# Minibinder variants against a Pleurotus CCL2-like lectin domain

The target was a CCL2-like lectin domain-containing protein from Pleurotus.

Target sequence: MVGHTSASASAMPNPGTYYIVNRVLSPAGQKLALTFNGERNTVTVTPLSSFHSQWCIRNYYDGATQSVSPASKSRLEIGMGPGTIRVLPPGAYVWTLRNTPSGATIQDGAVTVFWGLSDANIDQEVAFGDEDERGNQRWILIPV

Starting minibinder, the first reference: MKLTLEELREEVKKRFLAAKEGEEIIVEDWLIWWEEGIIYWSKLDEEGKPLGYSPSPRSNFEAVADKIVEREAAQ

In silico complex, binder last:
């Protein structure tokens, strides 16, 4: 396939509500979906569900970054905590979301670390780290 | 007074390295501070409102400075 130099200009996911599912399945073959666990709590992955696995992605002012909010509490935003990502009170927190052929990447604004899973297990906390080769730093955005 | 891109990079690095935890620095229209090992940085609009904080690990401050220069160069 050809022509994806131009596709990189449209690589940002459209704003909308999504399930955000890791490319890697659990050992039991379950989809591991980004899961809201309440304000100030870490974000984990759990088997896909309708209430706590829906996230609003919105473009922010620079046209290059996006916010990620739990659909059930859309005023809250994912921000960075020590070693992990957490849902925080609003602070205009933004991330660099980009579609790739193998799934979306979600990175900080300086594009230095990736959201990922250290293990593909239910209830694993989503963390950020340097790029690795395991594919657990790729996310499938499923429109709701 | 607008800095050159080279001056902007160096001023950001210099001011950030001297900043205490929680101390906000402003270089031109870029707001930067760090807390608990995380850099928070954002361009400010004409009214001084952050356009969006992009958190990065503090250890990556040089990449933050580089990205600021990259964004300024693209305007």
């Amino acid at each position: 396939m050809v022509g994806h130099t131009s596709a990189s200009a449209s690589a940002m996911p459209n704003p909308g509500t999504y399930y955000i599912v890791n490319r890697v399945l659990s050992p039991a073959g379950q989809k591991l979906a980004l899961t809201f666990n309440g304000e100030r709590n870490t974000v984990t992955v759990t088997p896909l569900s309708s209430f706590h696995s829906q996230w609003c992605i919105r473009n922010y002012y620079d046209g290059a970054t996006q916010s990620v909010s739990p659909a059930s509490k859309s005023r809250l935003e994912i921000g960075m905590g020590p070693g992990t990502i957490r849902v925080l009170p609003p602070g205009a927190y933004v991330w660099t979301l980009r579609n790739t052929p193998s799934g979306a990447t979600i990175q900080d604004g300086a594009v230095t670390v990736f959201w990922g899973l250290s293990d593909a297990n239910i209830d694993q906390e989503v963390a950020f780290g340097d790029e690795d080769e395991r594919g657990n730093q790729r996310w499938i955005l499923i429109p709701v | 007074m607008k800095l050159t891109l080279e001056e902007l990079r160096e001023e950001v690095k210099k001011r950030f390295l001297a900043a205490k935890e929680g101390e906000e620095i402003i270089v031109e229209d870029w707001l930067i501070w760090w807390e608990e090992g995380i850099i928070y940085w954002s361009k400010l609009d004409e009214e001084g409102k952050p356009l969006g904080y992009s958190p990065s690990p503090r250890s990556n401050f040089e990449a933050v400075a580089d990205k600021i220069v990259e964004r300024e160069a693209a305007q």

All structures and binding effects described here were predicted by computation, not measured.

## 1. I38E

The predicted effect of I38E was strongly negative, and the reference was kept. Ile38, in the binder's third strand, had packed against target Met80 and Gly81. With glutamate there, the model could not place the binder reliably. A charged carboxylate was probably a poor partner for this nonpolar patch.

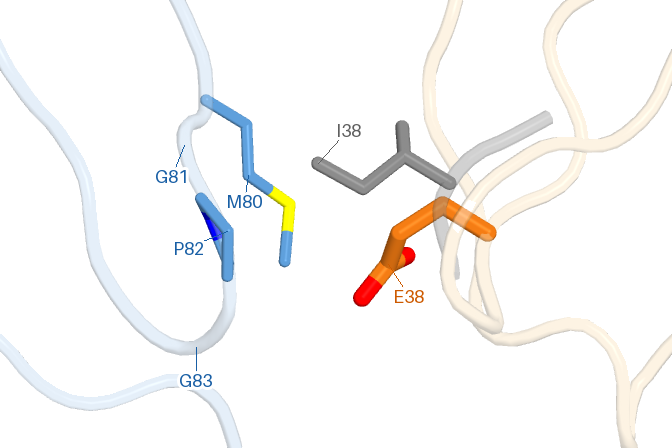
I38E near target Met80, Gly81 and Pro82, with the old side chain in gray, the new one in orange and target residues in blue. Here and below, any dashes link polar atoms that lie close in one sampled model; only those that persist from model to model count as bonds in the text.

## 2. P55D/R71K

P55D/R71K ranked far below the reference and was dropped. In the binder, Pro55 of the fourth strand had rested on target Met80 and Trp95, while Arg71 of the second helix had formed a salt bridge with target Asp62. No trustworthy binding geometry emerged for the variant. Placing aspartate against hydrophobic residues may have been costly, but its effect could not be separated from that of the lysine.

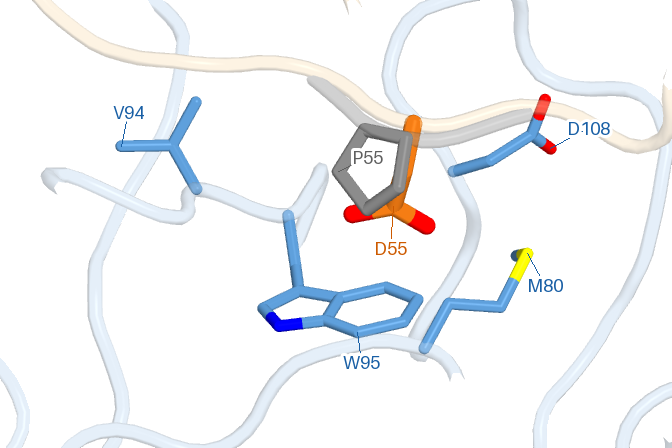
P55D overlaid on the earlier design's pose, near target Met80, Val94, Trp95 and Asp108.

## 3. P55Q

Predicted affinity increased with P55Q, which became the reference. Where proline had packed on target Met80 and Trp95, glutamine lay against Gly79, Met80 and Tyr93 and hydrogen-bonded to the Met80 backbone. Its own backbone also paired with that of target Gly109. Binder Ser56 gained a hydrogen bond to the target Ala110 backbone, while binder Tyr40 lost contact with target Tyr93. The benefit plausibly came from the added hydrogen bonds, since glutamine offers both a side-chain amide and the backbone NH that proline lacks.

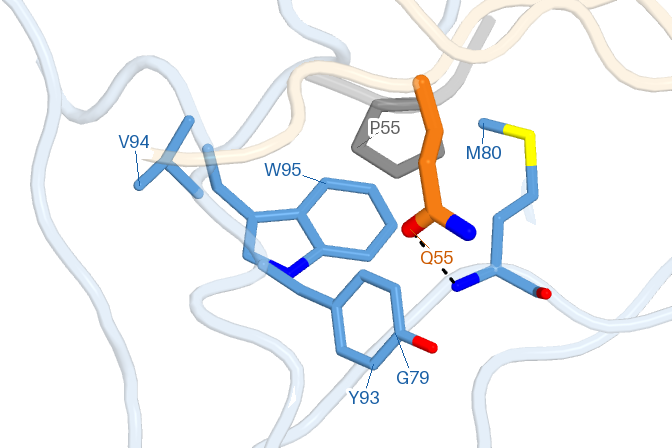
P55Q among target Gly79, Met80, Tyr93, Val94 and Trp95.

## 4. I38T

I38T was predicted to destabilize the complex severely and was not retained. Threonine still touched target Met80 but no longer reached Gly81, and binder Leu51 gained a hydrogen bond from its backbone to target Tyr61. These changes were modest for so large a drop. Together with the glutamate result, they suggested that Met80 needed a substantial nonpolar neighbor at binder position 38.

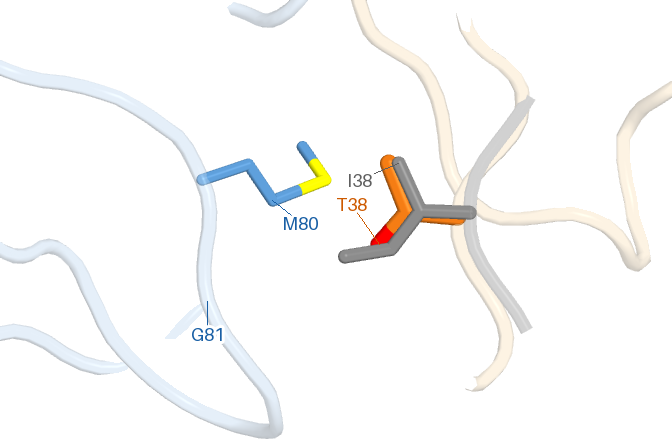
I38T beside target Met80 and Gly81.

## 5. W41N

W41N left predicted affinity essentially unchanged, so the reference stood. Trp41, in the binder's third strand, had covered target Gly109 and Ala110, whereas asparagine made no lasting contact. Binder Gln55 and Ser56 also lost their hydrogen bonds to the backbone of that target loop, and binder Ile38 picked up target Pro82. The contacts did not explain why these losses cost so little.

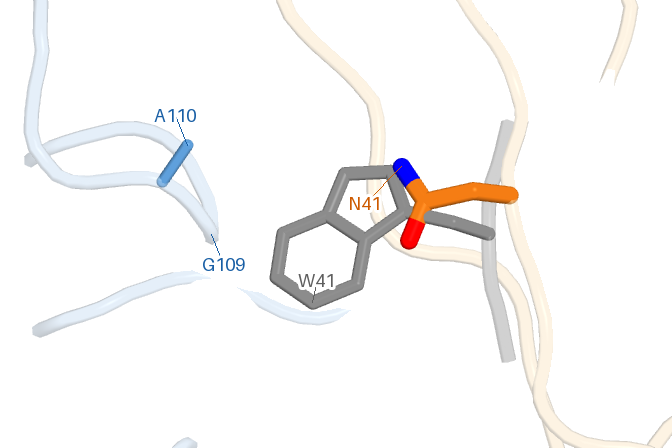
W41N next to target Gly109 and Ala110.

## 6. Y53V

Y53V ranked higher and replaced the reference. Tyr53, in a binder loop, had formed backbone hydrogen bonds with target Ala92 and Val94 and packed on Tyr93. Valine preserved all of this and added packing on Ala92. Binder Tyr40 regained target Tyr93, and binder Ser56 settled against target Asp108. A compact, β-branched side chain favors an extended backbone, which may have suited this strand-like pairing.

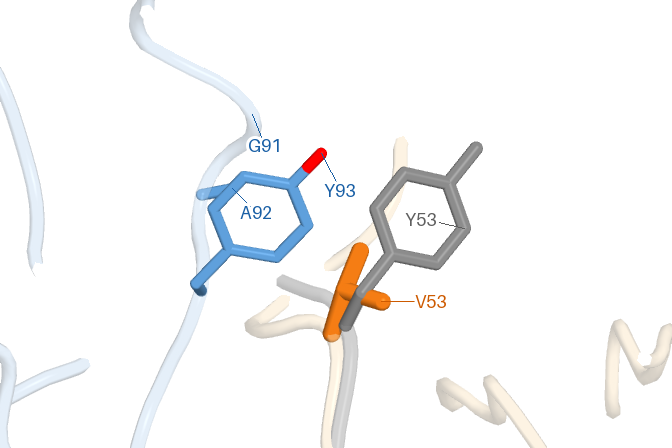
Y53V alongside target Gly91, Ala92 and Tyr93.

## 7. V53Y/Q55V

By the model, V53Y/Q55V was much less likely to bind, and it was discarded. The restored tyrosine kept the backbone pairing but gave up packing on target Ala92. Binder Val55 contacted target Met80, Trp95 and Phe128, yet lacked glutamine's hydrogen bond to the Met80 backbone. Binder Ser54 gained a hydrogen bond to the target Gly109 backbone, while binder Ile38, Tyr40 and Ser56 lost packing on target Gly81, Tyr93 and Asp108, respectively. Undoing Y53V probably explained part of the decline, and the hydrophobic contacts at position 55 did not make up for it.

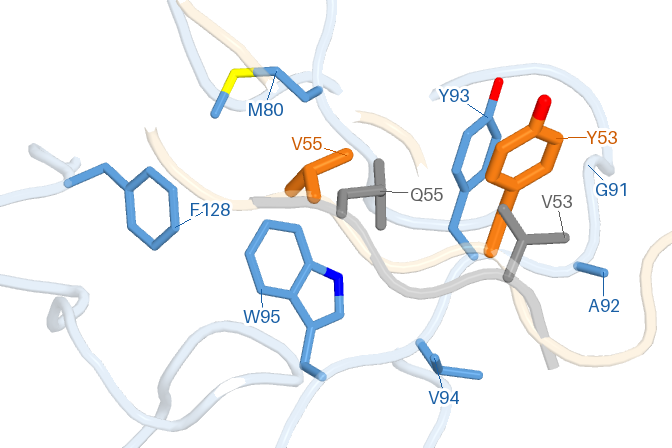
V53Y/Q55V with target Met80, Ala92, Tyr93, Val94, Trp95 and Phe128.

## 8. N60H

The predicted effect of N60H was neutral, and the mutation was not carried forward. Asn60, in a binder loop, had both packed against and hydrogen-bonded to target Thr112, and histidine did the same. Both side chains can donate and accept hydrogen bonds, which likely made them interchangeable here.

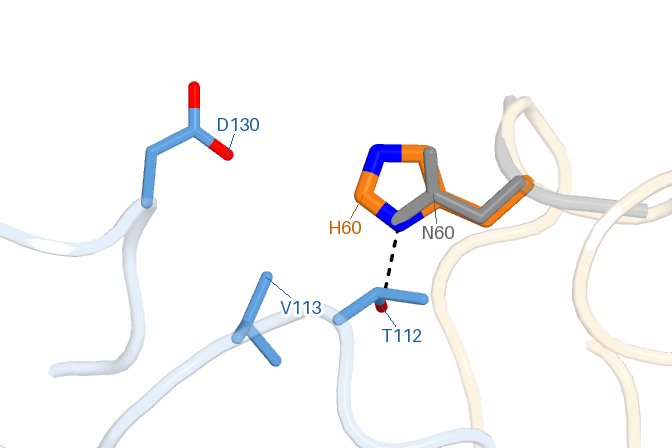
N60H near target Thr112, Val113 and Asp130.

## 9. Y40F/N60I

Predicted affinity fell sharply with Y40F/N60I, leaving the reference in place. Binder Tyr40 had packed on target Tyr93, and binder Asn60 had bonded to target Thr112, but neither replacement held a stable contact. The binder shifted on the target, and its Leu51, Val53 and Ser56 lost packing on target Tyr61, Ala92 and Asp108, respectively. Each mutation removed a hydrogen-bonding group, so either or both could have unsettled the pose.

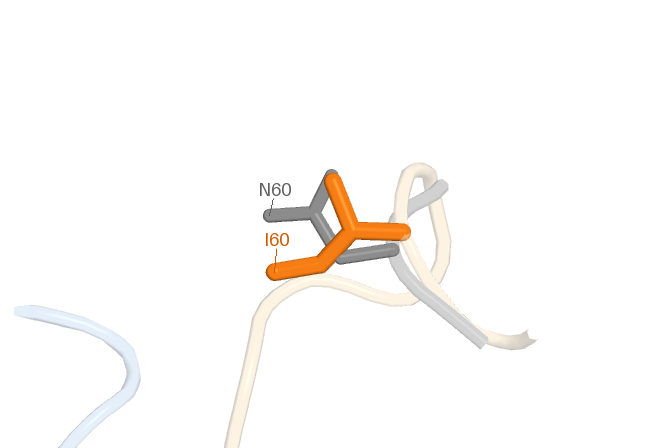
N60I with the old binder overlaid on the new pose, where no target residue is close enough to be drawn.

## 10. L51K/V53F

L51K/V53F ranked lower than the reference and was set aside. Lysine, like the leucine in this binder loop, lay against target Tyr61. Phenylalanine maintained the backbone hydrogen bonds to target Ala92 and Val94 but lost valine's packing on Ala92 and Tyr93. Binder Pro57 gained contact with target Asp108. The lost packing fitted a preference for a small residue at position 53, although the new charge at 51 may also have mattered.

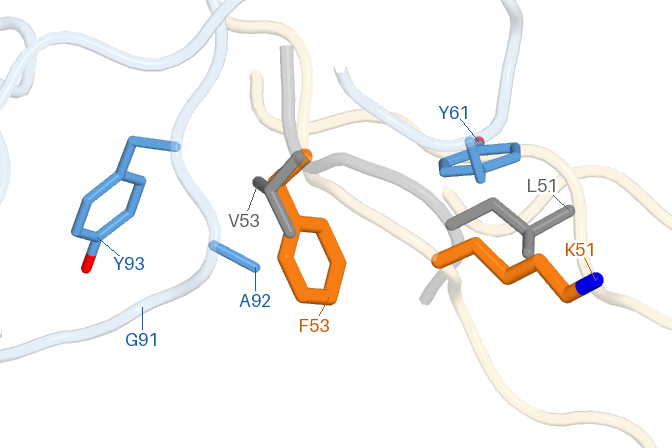
L51K/V53F near target Tyr61, Gly91, Ala92 and Tyr93.

## 11. S54H

S54H made no appreciable difference to predicted binding, and serine was retained. Ser54, in the binder's fourth strand, had only grazed target Val94 and Gly109. Histidine packed against both and also reached Thr65. The site evidently had room for a ring, but the extra contact brought no net gain.

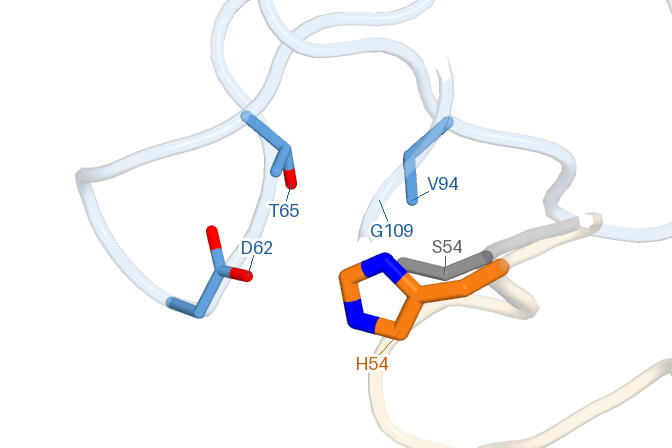
S54H among target Asp62, Thr65, Val94 and Gly109.

## 12. S56T/S59K

S56T/S59K was predicted to stabilize the complex and became the reference. In the binder's fourth strand, threonine kept serine's hydrogen bond and packing with target Asp108. In the following loop, Ser59 had made no persistent contact, whereas lysine formed a salt bridge with target Asp130. Binder Ile38 lost target Gly81, so that contact appeared dispensable. The new charge pair was a plausible source of the gain, but threonine's preference for strands could also have helped, and neither mutation was tested alone.

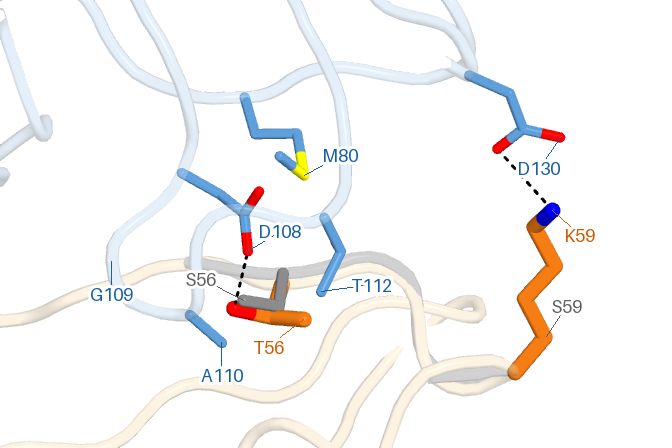
S56T/S59K with target Asp108, Gly109, Ala110, Thr112 and Asp130.

## 13. T56Y

The predicted effect of T56Y was large and negative, so the reference did not change. Tyrosine packed on target Thr112 and abandoned threonine's hydrogen bond and packing with Asp108. Binder Trp41 lost target Gly109, binder Lys59 lost its salt bridge to target Asp130, and binder Asn60 lost its hydrogen bond to Thr112. Binder Arg58 took over Asp130, and binder Glu36 and Ile38 gained target Pro82 and Gly81, without rescuing the variant. The ring was probably too bulky for a site suited to a short hydroxyl side chain.

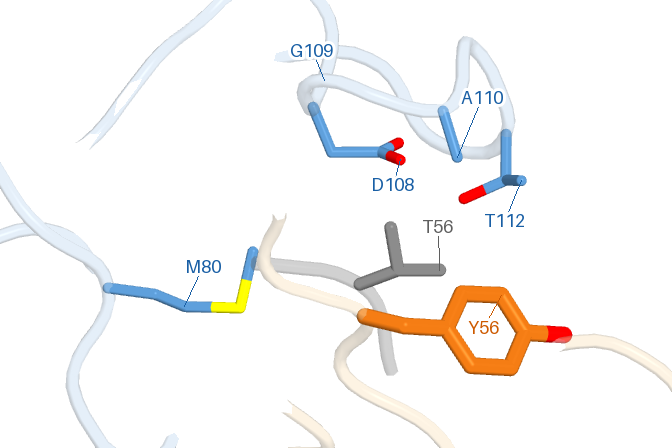
T56Y near target Met80, Asp108, Ala110 and Thr112.

## 14. L51A/A63I

Predicted affinity decreased with L51A/A63I, and neither mutation was kept. Binder Ala51 still touched target Tyr61, though with less side chain to offer. In the binder's second helix, Ala63 had only brushed target Ala110 and Thr112, while isoleucine packed on Thr112. Binder Arg71 lost a hydrogen bond to the target Gly109 backbone, and binder Ile38 regained target Gly81. Thinner packing at 51 or crowding at 63 could each have contributed.

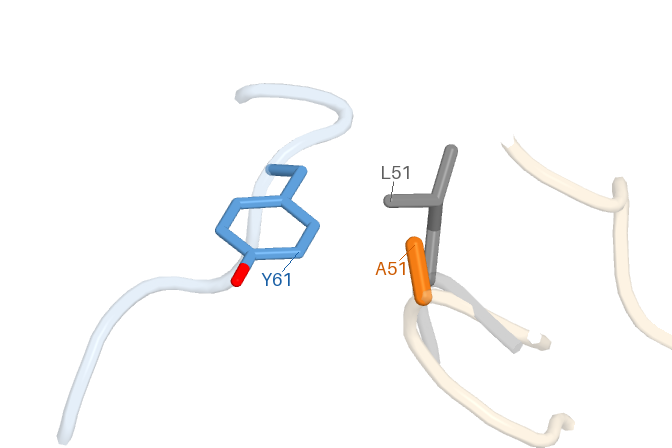
L51A beside target Tyr61.

## 15. V53L/T56I

V53L/T56I ranked much lower and was not adopted. Leucine preserved the backbone pairing and the packing on target Tyr93 but, like the aromatic residues tried there, did not pack on Ala92. Isoleucine, lacking a hydroxyl, exchanged target Asp108 for packing on Thr112. Binder Tyr40 and Trp41 lost target Tyr93 and Gly109, and binder Arg71 lost its salt bridge to target Asp62, while binder Ile38 regained target Gly81. The loss of Asp108 echoed T56Y, though the leucine may have shared responsibility.

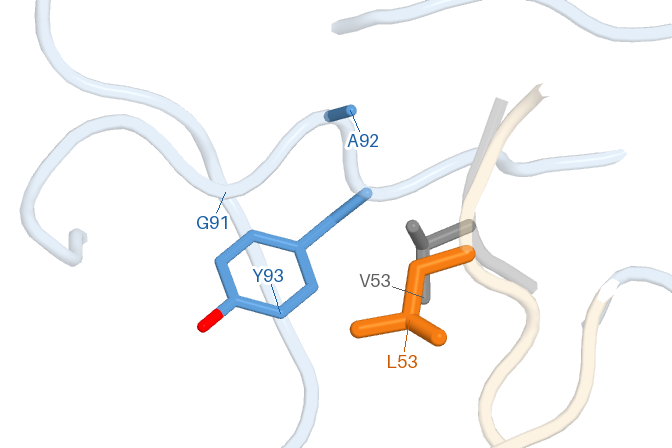
V53L next to target Gly91, Ala92 and Tyr93.

## 16. L51I

L51I ranked about level with the reference, which was retained. Isoleucine packed on target Tyr61 as leucine had. Either aliphatic shape appeared adequate against this aromatic ring.

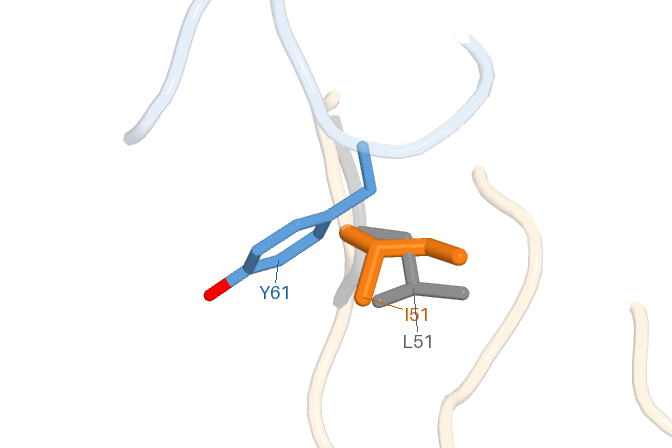
L51I against target Tyr61.

## Final design and target preferences

The best design was variant 12, which carried Y53V/P55Q/S56T/S59K relative to the start. It ranked far above the starting minibinder, and its interface was predicted with confidence.

Final sequence: MKLTLEELREEVKKRFLAAKEGEEIIVEDWLIWWEEGIIYWSKLDEEGKPLGVSQTPRKNFEAVADKIVEREAAQ

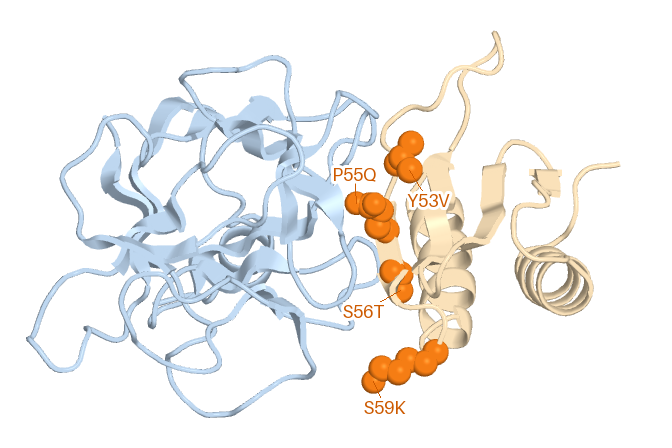
The final complex, with the target in pale blue, the binder in pale orange and side chains that differ from the start as orange spheres.

The predictions favored an interface built around target Met80 and the target loops containing Ala92 to Val94 and Asp108 to Thr112. Met80 was best served by hydrophobic isoleucine at binder position 38 and by glutamine at 55, which bonded to its backbone. Binder Pro57, never varied, packed on target Met80, Val113 and Phe128. At binder position 53, compact valine combined backbone pairing with packing on target Ala92 and Tyr93.

On the polar side, the model favored a small hydroxyl residue at binder position 56 for target Asp108, and accepted asparagine or histidine at 60 for target Thr112. Binder Lys59 and Arg71 supplied positive charges for target Asp130 and Asp62, although their individual contributions were not isolated. Leucine or isoleucine at binder position 51 suited target Tyr61, and positions 41 and 54 each tolerated a very different side chain.

The predictions argued against polar or charged residues at binder position 38, side chains larger than valine at 53, and bulky residues unable to bond with target Asp108 at 56. Aspartate or valine at 55, phenylalanine at 40 and isoleucine at 60 also warranted caution, though each appeared only in a double mutant.